# Fitting an antibody to a DUF1806 protein from Alicyclobacillus

This site poses a problem of mixed chemistry. The target, a DUF1806 family protein from Alicyclobacillus, presents strands where greasy side chains lie among acidic ones, bordered by polar loops. A binder has to cover the greasy parts without burying charges that have no partner.

Target sequence: MGPIQRVLADEKLQSFVGQEVYLHLETTNGAYAGNNPSGGMAVCAYIRNVKVKFSRASITGLGPYRAGMKMDGGWIYAEGLTDWEETPDGKLLFAGYDNEGRLAVSLEISKTPFRV

Starting antibody Fv, heavy and light variable domains: VH: QVQLQESGPGLVKPSETLSLTCTVSGGSVSEHFVLWGWIRQPPGKGLEWIGSITNSGRTDYNPSLKSRVTISVDTSKNQFSLKMNSMTAADTAVYYCARNGNGRRGGRLLRGGNAFQYWGQGTLVTVSS VL: QSALTQPPSVSGAPGQRVAISCTGSSANSLGGKNVHWYQQLPRTAPKLLIYGNSNRPSGVPDRFSGSQSGTSASLVITGLQPEDEADYFCQSRGNNPFTKVFGTGTKVTVL

This is the structural model for those sequences.
């Protein structure tokens, strides 16, 4: 993965609009978050291989970035995004790394199912 | 389990280029969320981080070495490599390849960050005429 | 290069407690940074011992513990065993999330 190029990432995310796609979204201060200097509790939330269809999507911000995806009746947001990659098989991957290089958020979008 | 093995010449002449390869087994250099690193240790001395690379070819280097270091990845061979130009006797060291603890297993992110969880056995490189 | 500072050596008898300090410099402060620790047994590769200040990977005995006080970090070995005789290195990030800085190393001798 490399740093997000907002305009290009926005265009690539919008290319998934109007289609049924599969989504991973995971946020965490991590199972290892007990090492946070603030002493915070380890928490996580995740969505794995859910089939969705977006009517709108965008990447916004100045870094870290926010992905917003409009669904029928709601929104999916992923914030804190720093890095991204298009895979050779056409998946679109976003990651947020914290100041310790740890993964804090992952958003992955594919036209084919992810391995669960 | 991920395993790493360094390979390359044990002897390099002064001013020449070192070329080392790390072969990965039990895992893939194509894994999206991980860093693959090179670390060296002169005999009887401490550890020095050389640099790291991702599956997509993004590199980060030790500022003191970056002018003469190149790290690359070959996903087809499941390998990543180190080139270091202009070798001197001060570059004599054991060279390790390593991987951080980031990744995904099951439904959970693994957040090793800057820590190196997996190490090769190391290979001694001597710079001598 | 702004190596983290560690004592060159510490020693203790079997069963005793030893502590190893890790401190930054003005150019490479530990404030707000996680500290990781590695054990290097003679003629072997380093092994991750403590990560993220205080977490032990699977298989590391609970006699090893780490802490960080904002300006320094510490590795403590209680119940010292002969097999704990090794070199120990601390590590943090540098100026950005992906750079790595190691400590100068500490030899632990079991008397």
């Amino acid at each position: 993965m490399g740093p997000i190029q907002r305009v290009l990432a926005d265009e690539k995310l919008q290319s998934f609009v109007g289609q049924e796609v599969y989504l991973h979204l995971e946020t965490t201060n991590g199972a290892y978050a007990g090492n946070n200097p603030s002493g915070g509790m380890a928490v996580c939330a995740y969505i794995r291989n859910v089939k969705v269809k977006f009517s709108r999507a965008s990447i916004t911000g100045l870094g870290p970035y926010r992905a917003g995806m409009k669904m029928d009746g709601g929104w999916i947001y992923a914030e804190g995004l720093t890095d991204w990659e298009e895979t050779p098989d056409g998946k679109l991957l976003f990651a947020g790394y914290d100041n310790e290089g740890r993964l804090a958020v992952s958003l992955e979008i594919s036209k084919t199912p992810f391995r669960v | 389990q991920v395993q790493l093995q360094e390979s390359g010449p044990g002897l390099v002449k002064p001013s020449e280029t070192l070329s080392l390869t790390c072969t990965v087994s039990g895992g893939s250099v194509s894994e999206h969320f991980v860093l693959w690193g090179w670390i060296r240790q002169p005999p009887g001395k401490g550890l020095e981080w050389i640099g790291s690379i991702t599956n997509s070819g993004r590199t980060d280097y030790n500022p003191s070495l970056k002018s003469r270091v190149t790290i690359s990845v070959d996903t087809s061979k499941n390998q990543f490599s180190l080139k270091m130009n202009s070798m001197t006797a001060a570059d004599t060291a054991v060279y390790y390849c390593a991987r951080n603890g980031n990744g995904r297993r099951g439904g959970r992110l693994l957040r090793g960050g800057n820590a190196f969880q997996y190490w090769g056995q190391g290979t001694l490189v001597t710079v001598s005429s | 290069q702004s190596a983290l500072t560690q004592p060159p050596s510490v020693s203790g008898a079997p069963g005793q407690r030893v502590a190893i300090s890790c401190t930054g410099s003005s150019a490479n402060s530990l404030g707000g940074k996680n500290v990781h620790w590695y054990q290097q047994l003679p003629r072997t590769a380093p092994k991750l011992l403590i990560y993220g200040n205080s977490n032990r990977p699977s298989g590391v005995p609970d006699r090893f513990s780490g802490s960080q006080s904002g300006t320094s970090a510490s590795l403590v070995i209680t119940g010292l065993q002969p097999e704990d005789e090794a070199d120990y290195f601390c590590q943090s990030r540098g100026n950005n999330p992906f750079t790595k800085v190691f400590g100068t190393g500490t030899k632990v001798t079991v008397l």

Every structure and binding outcome here comes from computation, with nothing measured. Numbering runs sequentially along each chain. Each round mutates the best design so far, called the reference.

## Round 1: heavy-chain 33 and 112

Problem: Which way does affinity move with heavy-chain F to N at position 33 and G to F at position 112?

Solution: Downward, by prediction, so the reference stays. Heavy-chain F33 in CDR-H1 rests against target M1, A95, L103, S106 and E108, while heavy-chain G112 in CDR-H3 only grazes the target. The variant cannot be placed reliably. Losing a ring from a partly greasy patch could be responsible, as could adding bulk at the glycine.

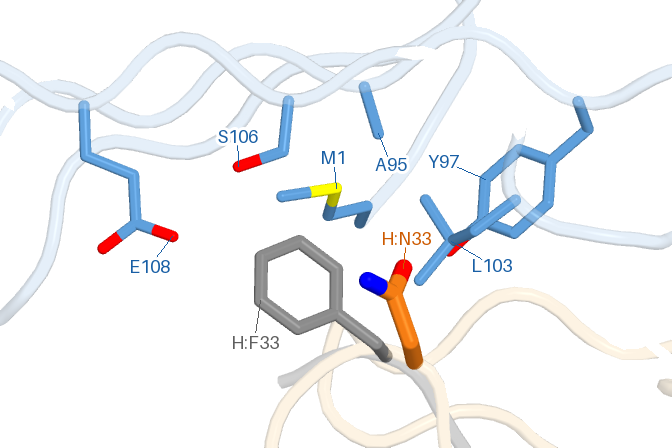
Heavy-chain F to N at position 33, overlaid on the reference pose near target M1, A95 and L103, with the old side chain gray, the new one orange and the target blue. Each close-up shows one of several predicted models, with close polar atoms joined by dashes; a bond that most other predictions lack is treated as absent in the text.

## Round 2: heavy-chain 102, 104, 112 and 114

Problem: What happens to binding with heavy-chain N to S at position 102, R to N at 104, G to S at 112 and N to W at 114?

Solution: Predicted binding decreases, and the reference stands. In CDR-H3, R104 forms salt bridges with target E26 and E108, while heavy-chain N102 and N114 hydrogen bond to the backbone of target G101 and E100, respectively. Asparagine lacks arginine's charge and reach, but with no dependable pose, no single mutation can be blamed.

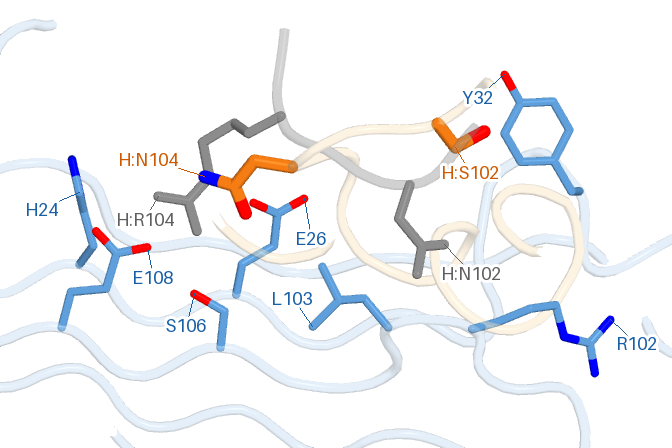
Heavy-chain R to N at position 104 and N to S at 102, overlaid on the reference pose near target E26, L103 and E108.

## Round 3: heavy-chain 35 and light-chain 98

Problem: Determine how binding responds to heavy-chain L to F at position 35 and light-chain F to W at position 98.

Solution: It rises in the prediction, and both mutations enter the reference. Heavy-chain 35 in CDR-H1 has no lasting target contact either way. Light-chain 98 in CDR-L3 leans on target Y97 with either ring. Tryptophan offers more surface, but the contacts do not clearly explain the gain, which comes despite heavy-chain R104 losing its bridge to target E26.

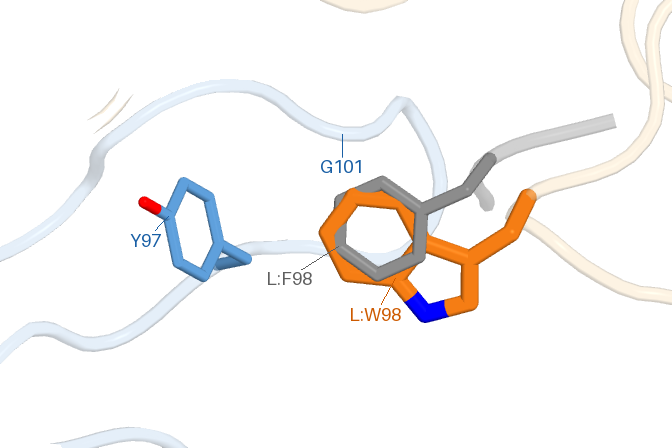
Light-chain F to W at position 98, with target Y97 and G101.

## Round 4: heavy-chain 56, 106 and 110, light-chain 93

Problem: Would heavy-chain S to T at position 56, G to S at 106 and L to P at 110, plus light-chain R to P at 93, help or hurt?

Solution: They likely hurt a great deal, and are dropped. Light-chain R93 in CDR-L3 forms a salt bridge with target E100 and a hydrogen bond to the N99 backbone. Heavy-chain S56 bonds to the backbone of target M1, while heavy-chain 106 and 110 make only glancing contact. No reliable pose emerges, perhaps because proline removes the arginine's charge and constrains both loops it enters.

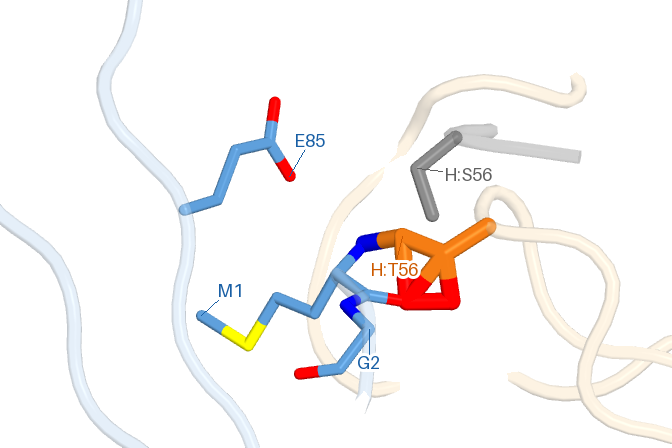
Heavy-chain S to T at position 56, with target M1, G2 and E85.

## Round 5: light-chain 51

Problem: What's the verdict on light-chain Y to F at position 51?

Solution: Neutral: predicted binding is about the same, and the reference stays. This framework tyrosine merely brushes target Y32, and phenylalanine makes no lasting contact. The hydroxyl seems to contribute little.

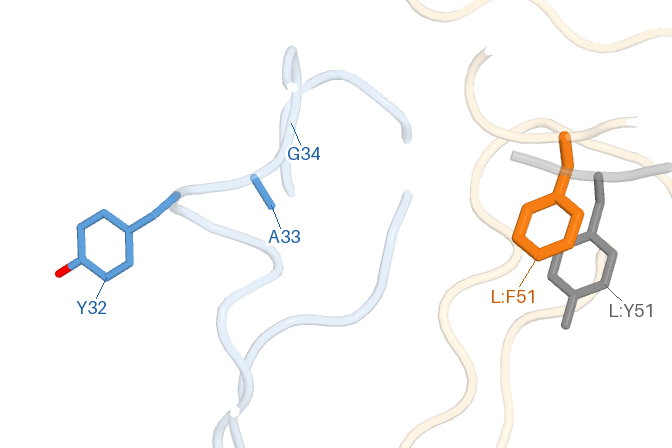
Light-chain Y to F at position 51, with target Y32, A33 and G34.

## Round 6: light-chain 34

Problem: Which way does affinity move with light-chain N to T at position 34?

Solution: Essentially nowhere, by prediction, so the mutation is not kept. Both residues at this CDR-L1 position touch target E100 and hydrogen bond to it through their backbone. Threonine adds another bond to E100, but light-chain N55 loses its bond to target N35, which may offset it.

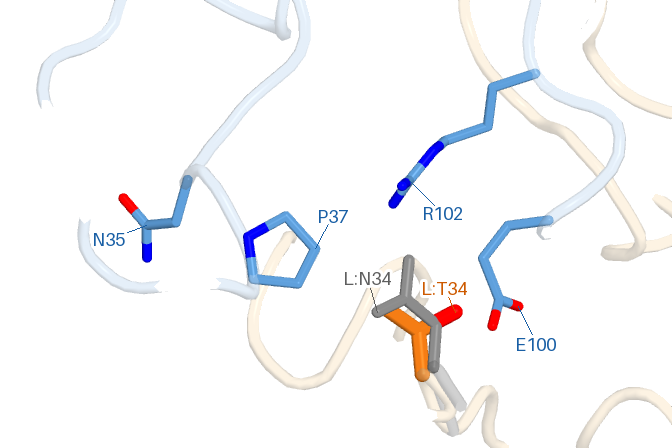
Light-chain N to T at position 34, with target N35, E100 and R102.

## Round 7: heavy-chain 111 and light-chain 51

Problem: What happens to binding with heavy-chain R to M at position 111 and light-chain Y to F at position 51?

Solution: Predicted binding stays roughly put, as does the reference. Heavy-chain R111 in CDR-H3 forms a salt bridge with target D98 but sits near the positive target R102. Methionine gives up both attraction and repulsion, possibly an even trade, and keeps contact with target T28 and L103. Light-chain F51 again stays off the target.

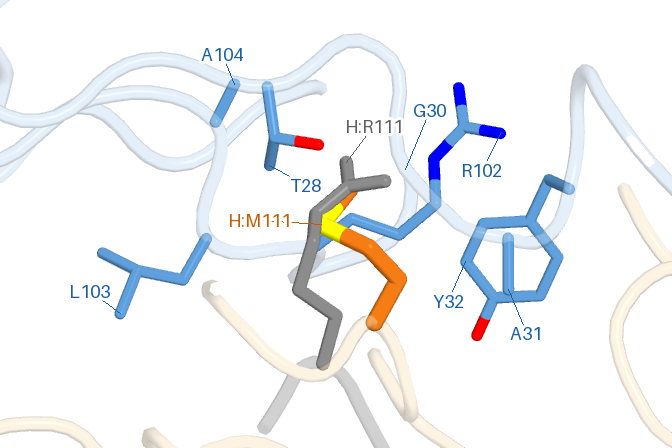
Heavy-chain R to M at position 111, with target T28, Y32, R102 and L103.

## Round 8: heavy-chain 56 and 110

Problem: Determine how binding responds to heavy-chain S to K at position 56 and L to S at position 110.

Solution: It rises in the prediction, and both are carried forward. In CDR-H2, K56 gives up serine's hydrogen bond to the target M1 backbone and lies against both M1 and E85. A long, positive side chain plausibly suits this acidic neighborhood, though no salt bridge appears. Heavy-chain 110 goes from skimming target L103 to no stable contact.

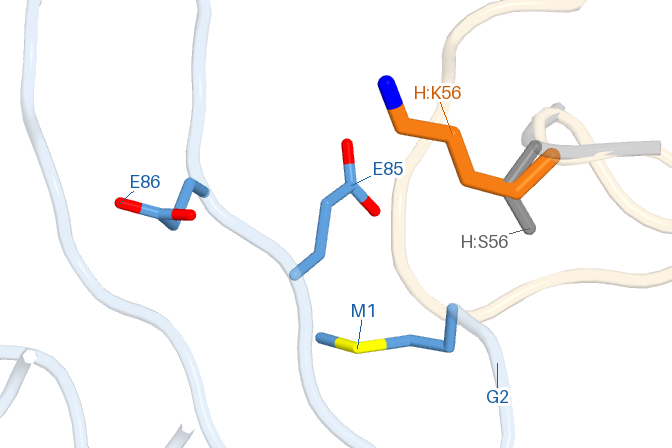
Heavy-chain S to K at position 56, with target M1, E85 and E86.

## Round 9: heavy-chain 106, 109 and 113, light-chain 54

Problem: Would heavy-chain G to L at position 106, L to S at 109 and G to D at 113, plus light-chain S to A at 54, help or hurt?

Solution: They likely hurt badly, and none is kept. Heavy-chain L109 covers target E26, L103, A104 and V105, and the backbone of heavy-chain G106 bonds to target R48. Light-chain S54 has no regular contact. The variant's pose is uncertain. Candidate causes include lost hydrophobic cover, reduced CDR-H3 flexibility and an aspartate at heavy-chain 113, near target E100.

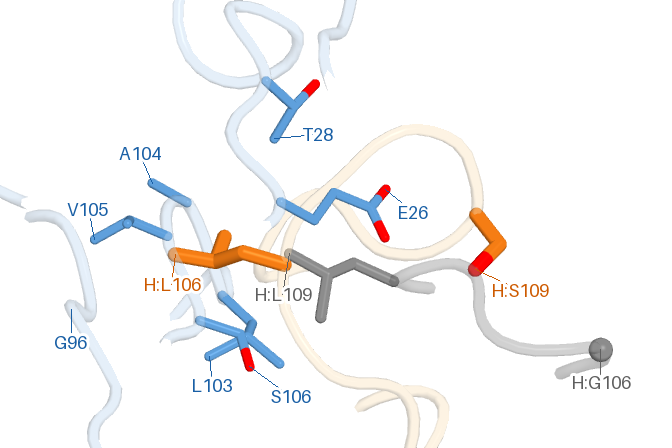
Heavy-chain G to L at position 106 and L to S at 109, overlaid on the reference pose near target E26, L103 and V105.

## Round 10: heavy-chain 56

Problem: What's the verdict on heavy-chain K to S at position 56?

Solution: Unfavorable, with weaker predicted binding, so lysine stays. Serine hydrogen bonds to the backbone of target M1 and G2 but loses contact with E85. This reversal isolates lysine's benefit and suggests that its reach or charge outweighs those bonds.

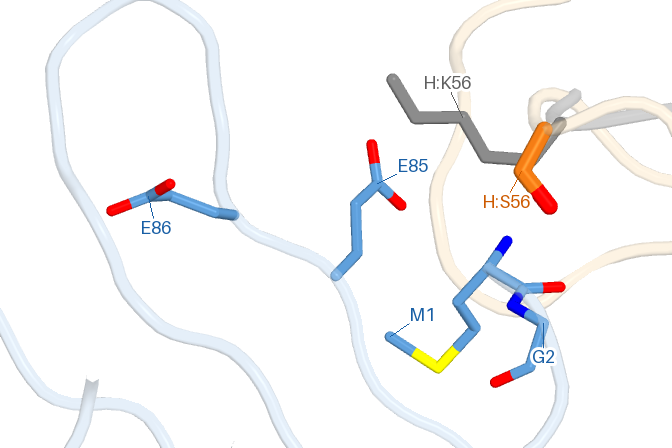
Heavy-chain K to S at position 56, with target M1, G2 and E85.

## Round 11: heavy-chain 60 and light-chain 34

Problem: Which way does affinity move with heavy-chain D to Y at position 60 and light-chain N to T at position 34?

Solution: Downward, by prediction, leaving the reference unchanged. Heavy-chain 60 in CDR-H2 has no lasting target contact in either form, and light-chain 34 keeps its hold on target E100. Elsewhere, heavy-chain N102 and N114 lose bonds to the backbone of target G101 and E100. Threonine alone was neutral on an earlier reference, so an indirect effect of the tyrosine is plausible.

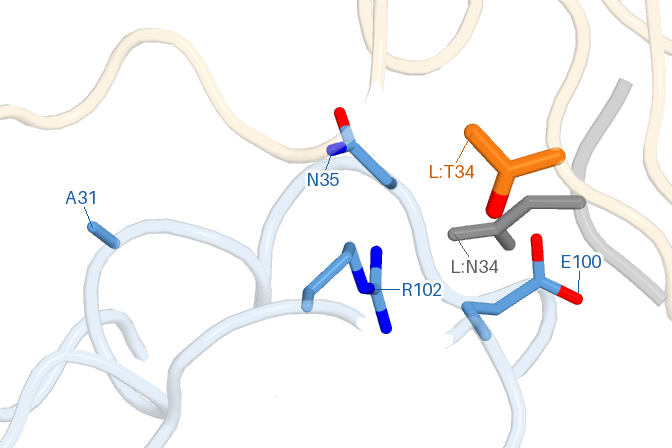
Light-chain N to T at position 34, with target N35, E100 and R102.

## Round 12: heavy-chain 104 and light-chain 52

Problem: What happens to binding with heavy-chain R to N at position 104 and light-chain G to N at position 52?

Solution: Predicted binding decreases, and both are discarded. Heavy-chain R104 rests on target H24 and pairs with E108, while light-chain G52 in CDR-L2 just skims target G34. As in round 2, the pose becomes unreliable. The lost salt bridge is a suspect, though neither round tests it alone.

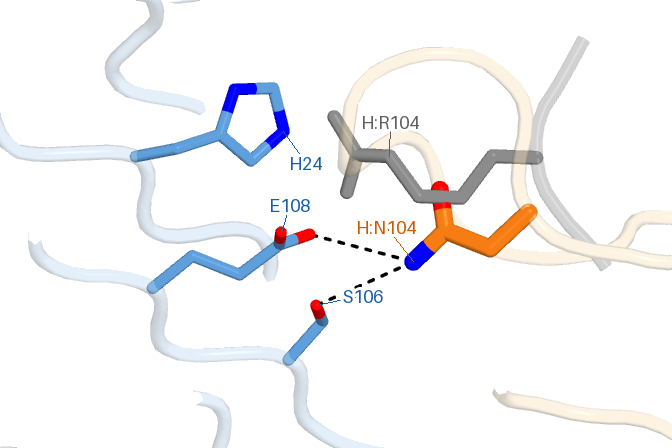
Heavy-chain R to N at position 104, with target H24, S106 and E108.

## Round 13: heavy-chain 111, light-chain 34, 51 and 98

Problem: Determine how binding responds to heavy-chain R to M at position 111, with light-chain N to T at 34, Y to F at 51 and W to F at 98.

Solution: It rises in the prediction, and all are adopted. Heavy-chain R111 by now only grazes target R102, whereas methionine spreads across target E26, T28, V43, L103, A104 and V105. Light-chain T34 adds hydrogen bonds to target E100 and R102, light-chain F98 touches target G101 as well as Y97, and light-chain F51 stays clear. Methionine may pay off here because arginine had already lost its salt bridge, but the credit belongs to the combination.

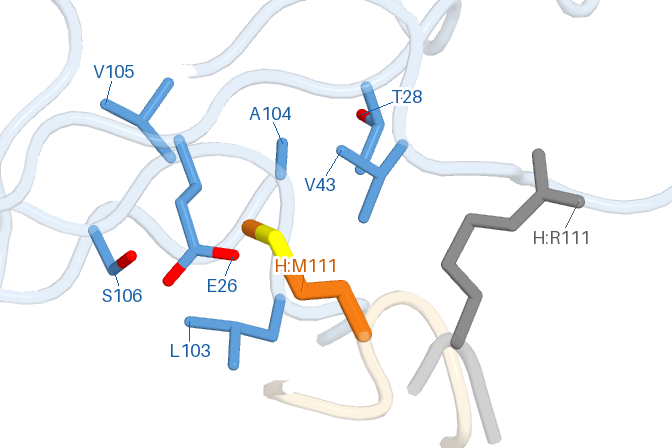
Heavy-chain R to M at position 111, with target T28, V43, L103 and V105.

## Round 14: heavy-chain 54

Problem: Would heavy-chain T to I at position 54 help or hurt?

Solution: It likely hurts, so threonine stays. In CDR-H2, T54 hydrogen bonds to the backbone of target M1. Isoleucine bonds through its own backbone instead and touches target M1 and Y97, but heavy-chain N55 and K56 lose their contacts with M1. The hydroxyl may help position this loop.

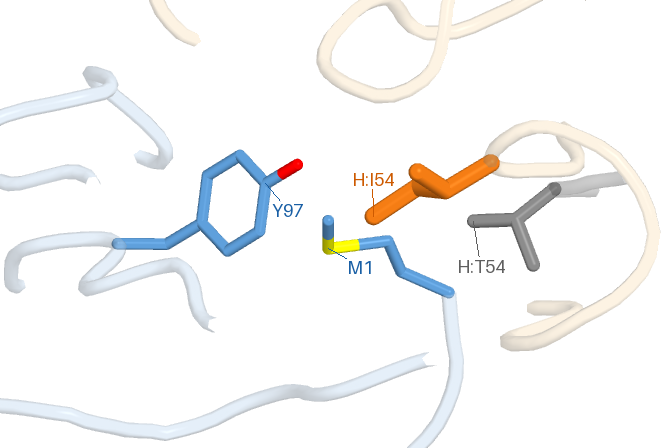
Heavy-chain T to I at position 54, with target M1 and Y97.

## Round 15: heavy-chain 33 and light-chain 54

Problem: What's the verdict on heavy-chain F to I at position 33 and light-chain S to D at position 54?

Solution: Strongly unfavorable, with much weaker predicted binding, and neither is kept. Heavy-chain F33 still covers the patch around target A95 and L103, while light-chain S54 has no lasting contact. The variant has no trustworthy pose. Together with round 1, this suggests that the flat ring matters beyond greasiness, although the new aspartate could contribute.

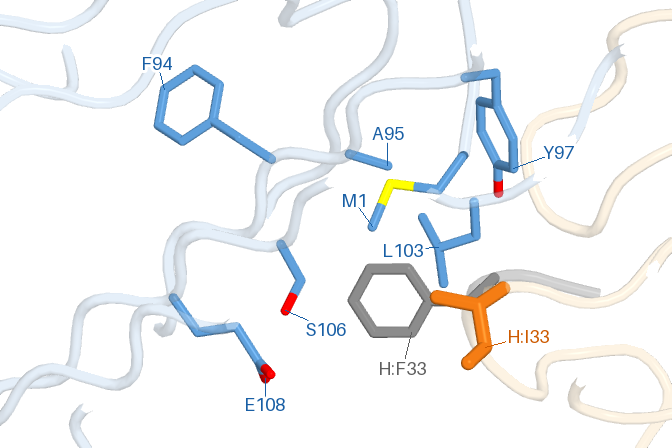
Heavy-chain F to I at position 33, overlaid on the reference pose near target M1, A95, Y97 and L103.

## Round 16: heavy-chain 110

Problem: Which way does affinity move with heavy-chain S to K at position 110?

Solution: Upward, by prediction, and lysine is kept. Both residues at this CDR-H3 position only brush target L103, so the contacts do not explain the gain.

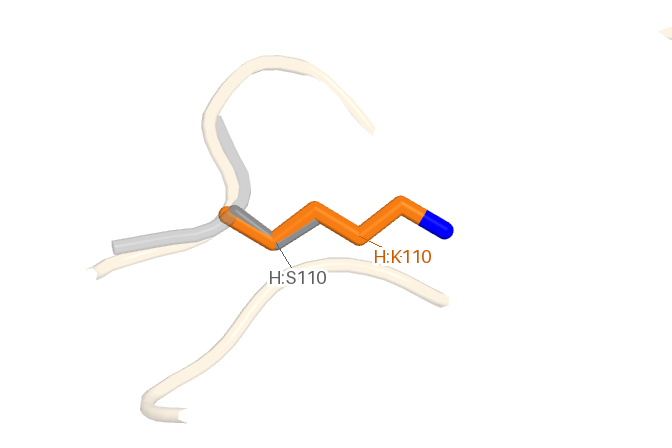
Heavy-chain S to K at position 110, with no target residue near enough to draw.

## What this target wants

The round 16 design is the best overall, predicted to bind far better than the start, with moderate confidence in its interface. It differs from the start by heavy-chain F35, K56, K110 and M111, and light-chain T34 and F51.

Final sequence: VH: QVQLQESGPGLVKPSETLSLTCTVSGGSVSEHFVFWGWIRQPPGKGLEWIGSITNKGRTDYNPSLKSRVTISVDTSKNQFSLKMNSMTAADTAVYYCARNGNGRRGGRLKMGGNAFQYWGQGTLVTVSS VL: QSALTQPPSVSGAPGQRVAISCTGSSANSLGGKTVHWYQQLPRTAPKLLIFGNSNRPSGVPDRFSGSQSGTSASLVITGLQPEDEADYFCQSRGNNPFTKVFGTGTKVTVL

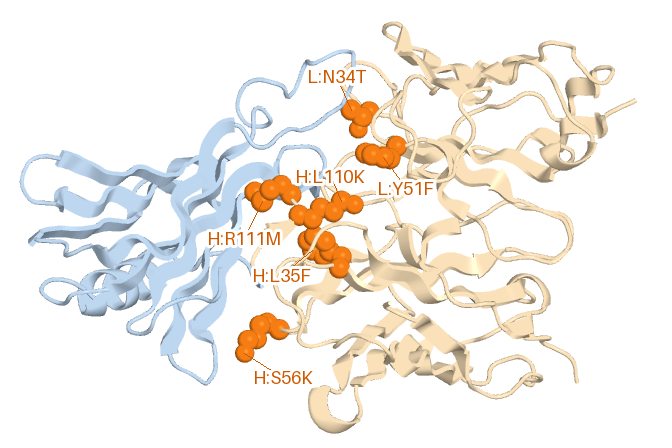
The final complex, with the target pale blue, the binder pale orange and side chains that differ from the start as orange spheres.

The predictions favor hydrophobic cover around target L103, supplied by an aromatic ring at heavy-chain 33, leucine at 109 and, in the final combination, methionine at 111. Rings at heavy-chain 35 and light-chain 98 meet target Y97.

Around that center, they favor positive side chains beside the acids: heavy-chain K56 at target E85, heavy-chain R58 at target D83, heavy-chain R104 at target E108 and light-chain R93 at target E100. Small polar residues add hydrogen bonds, from heavy-chain T54 to target M1 and light-chain T34 to target E100.

Single mutations support the lysines at heavy-chain 56 and 110 and the threonine at 54, while the other preferences rest on contacts and grouped mutations. The predictions argue against serine at heavy-chain 56 and isoleucine at 54. More tentatively, they discourage replacing heavy-chain F33 or R104, adding prolines to contact loops, or enlarging the CDR-H3 glycines.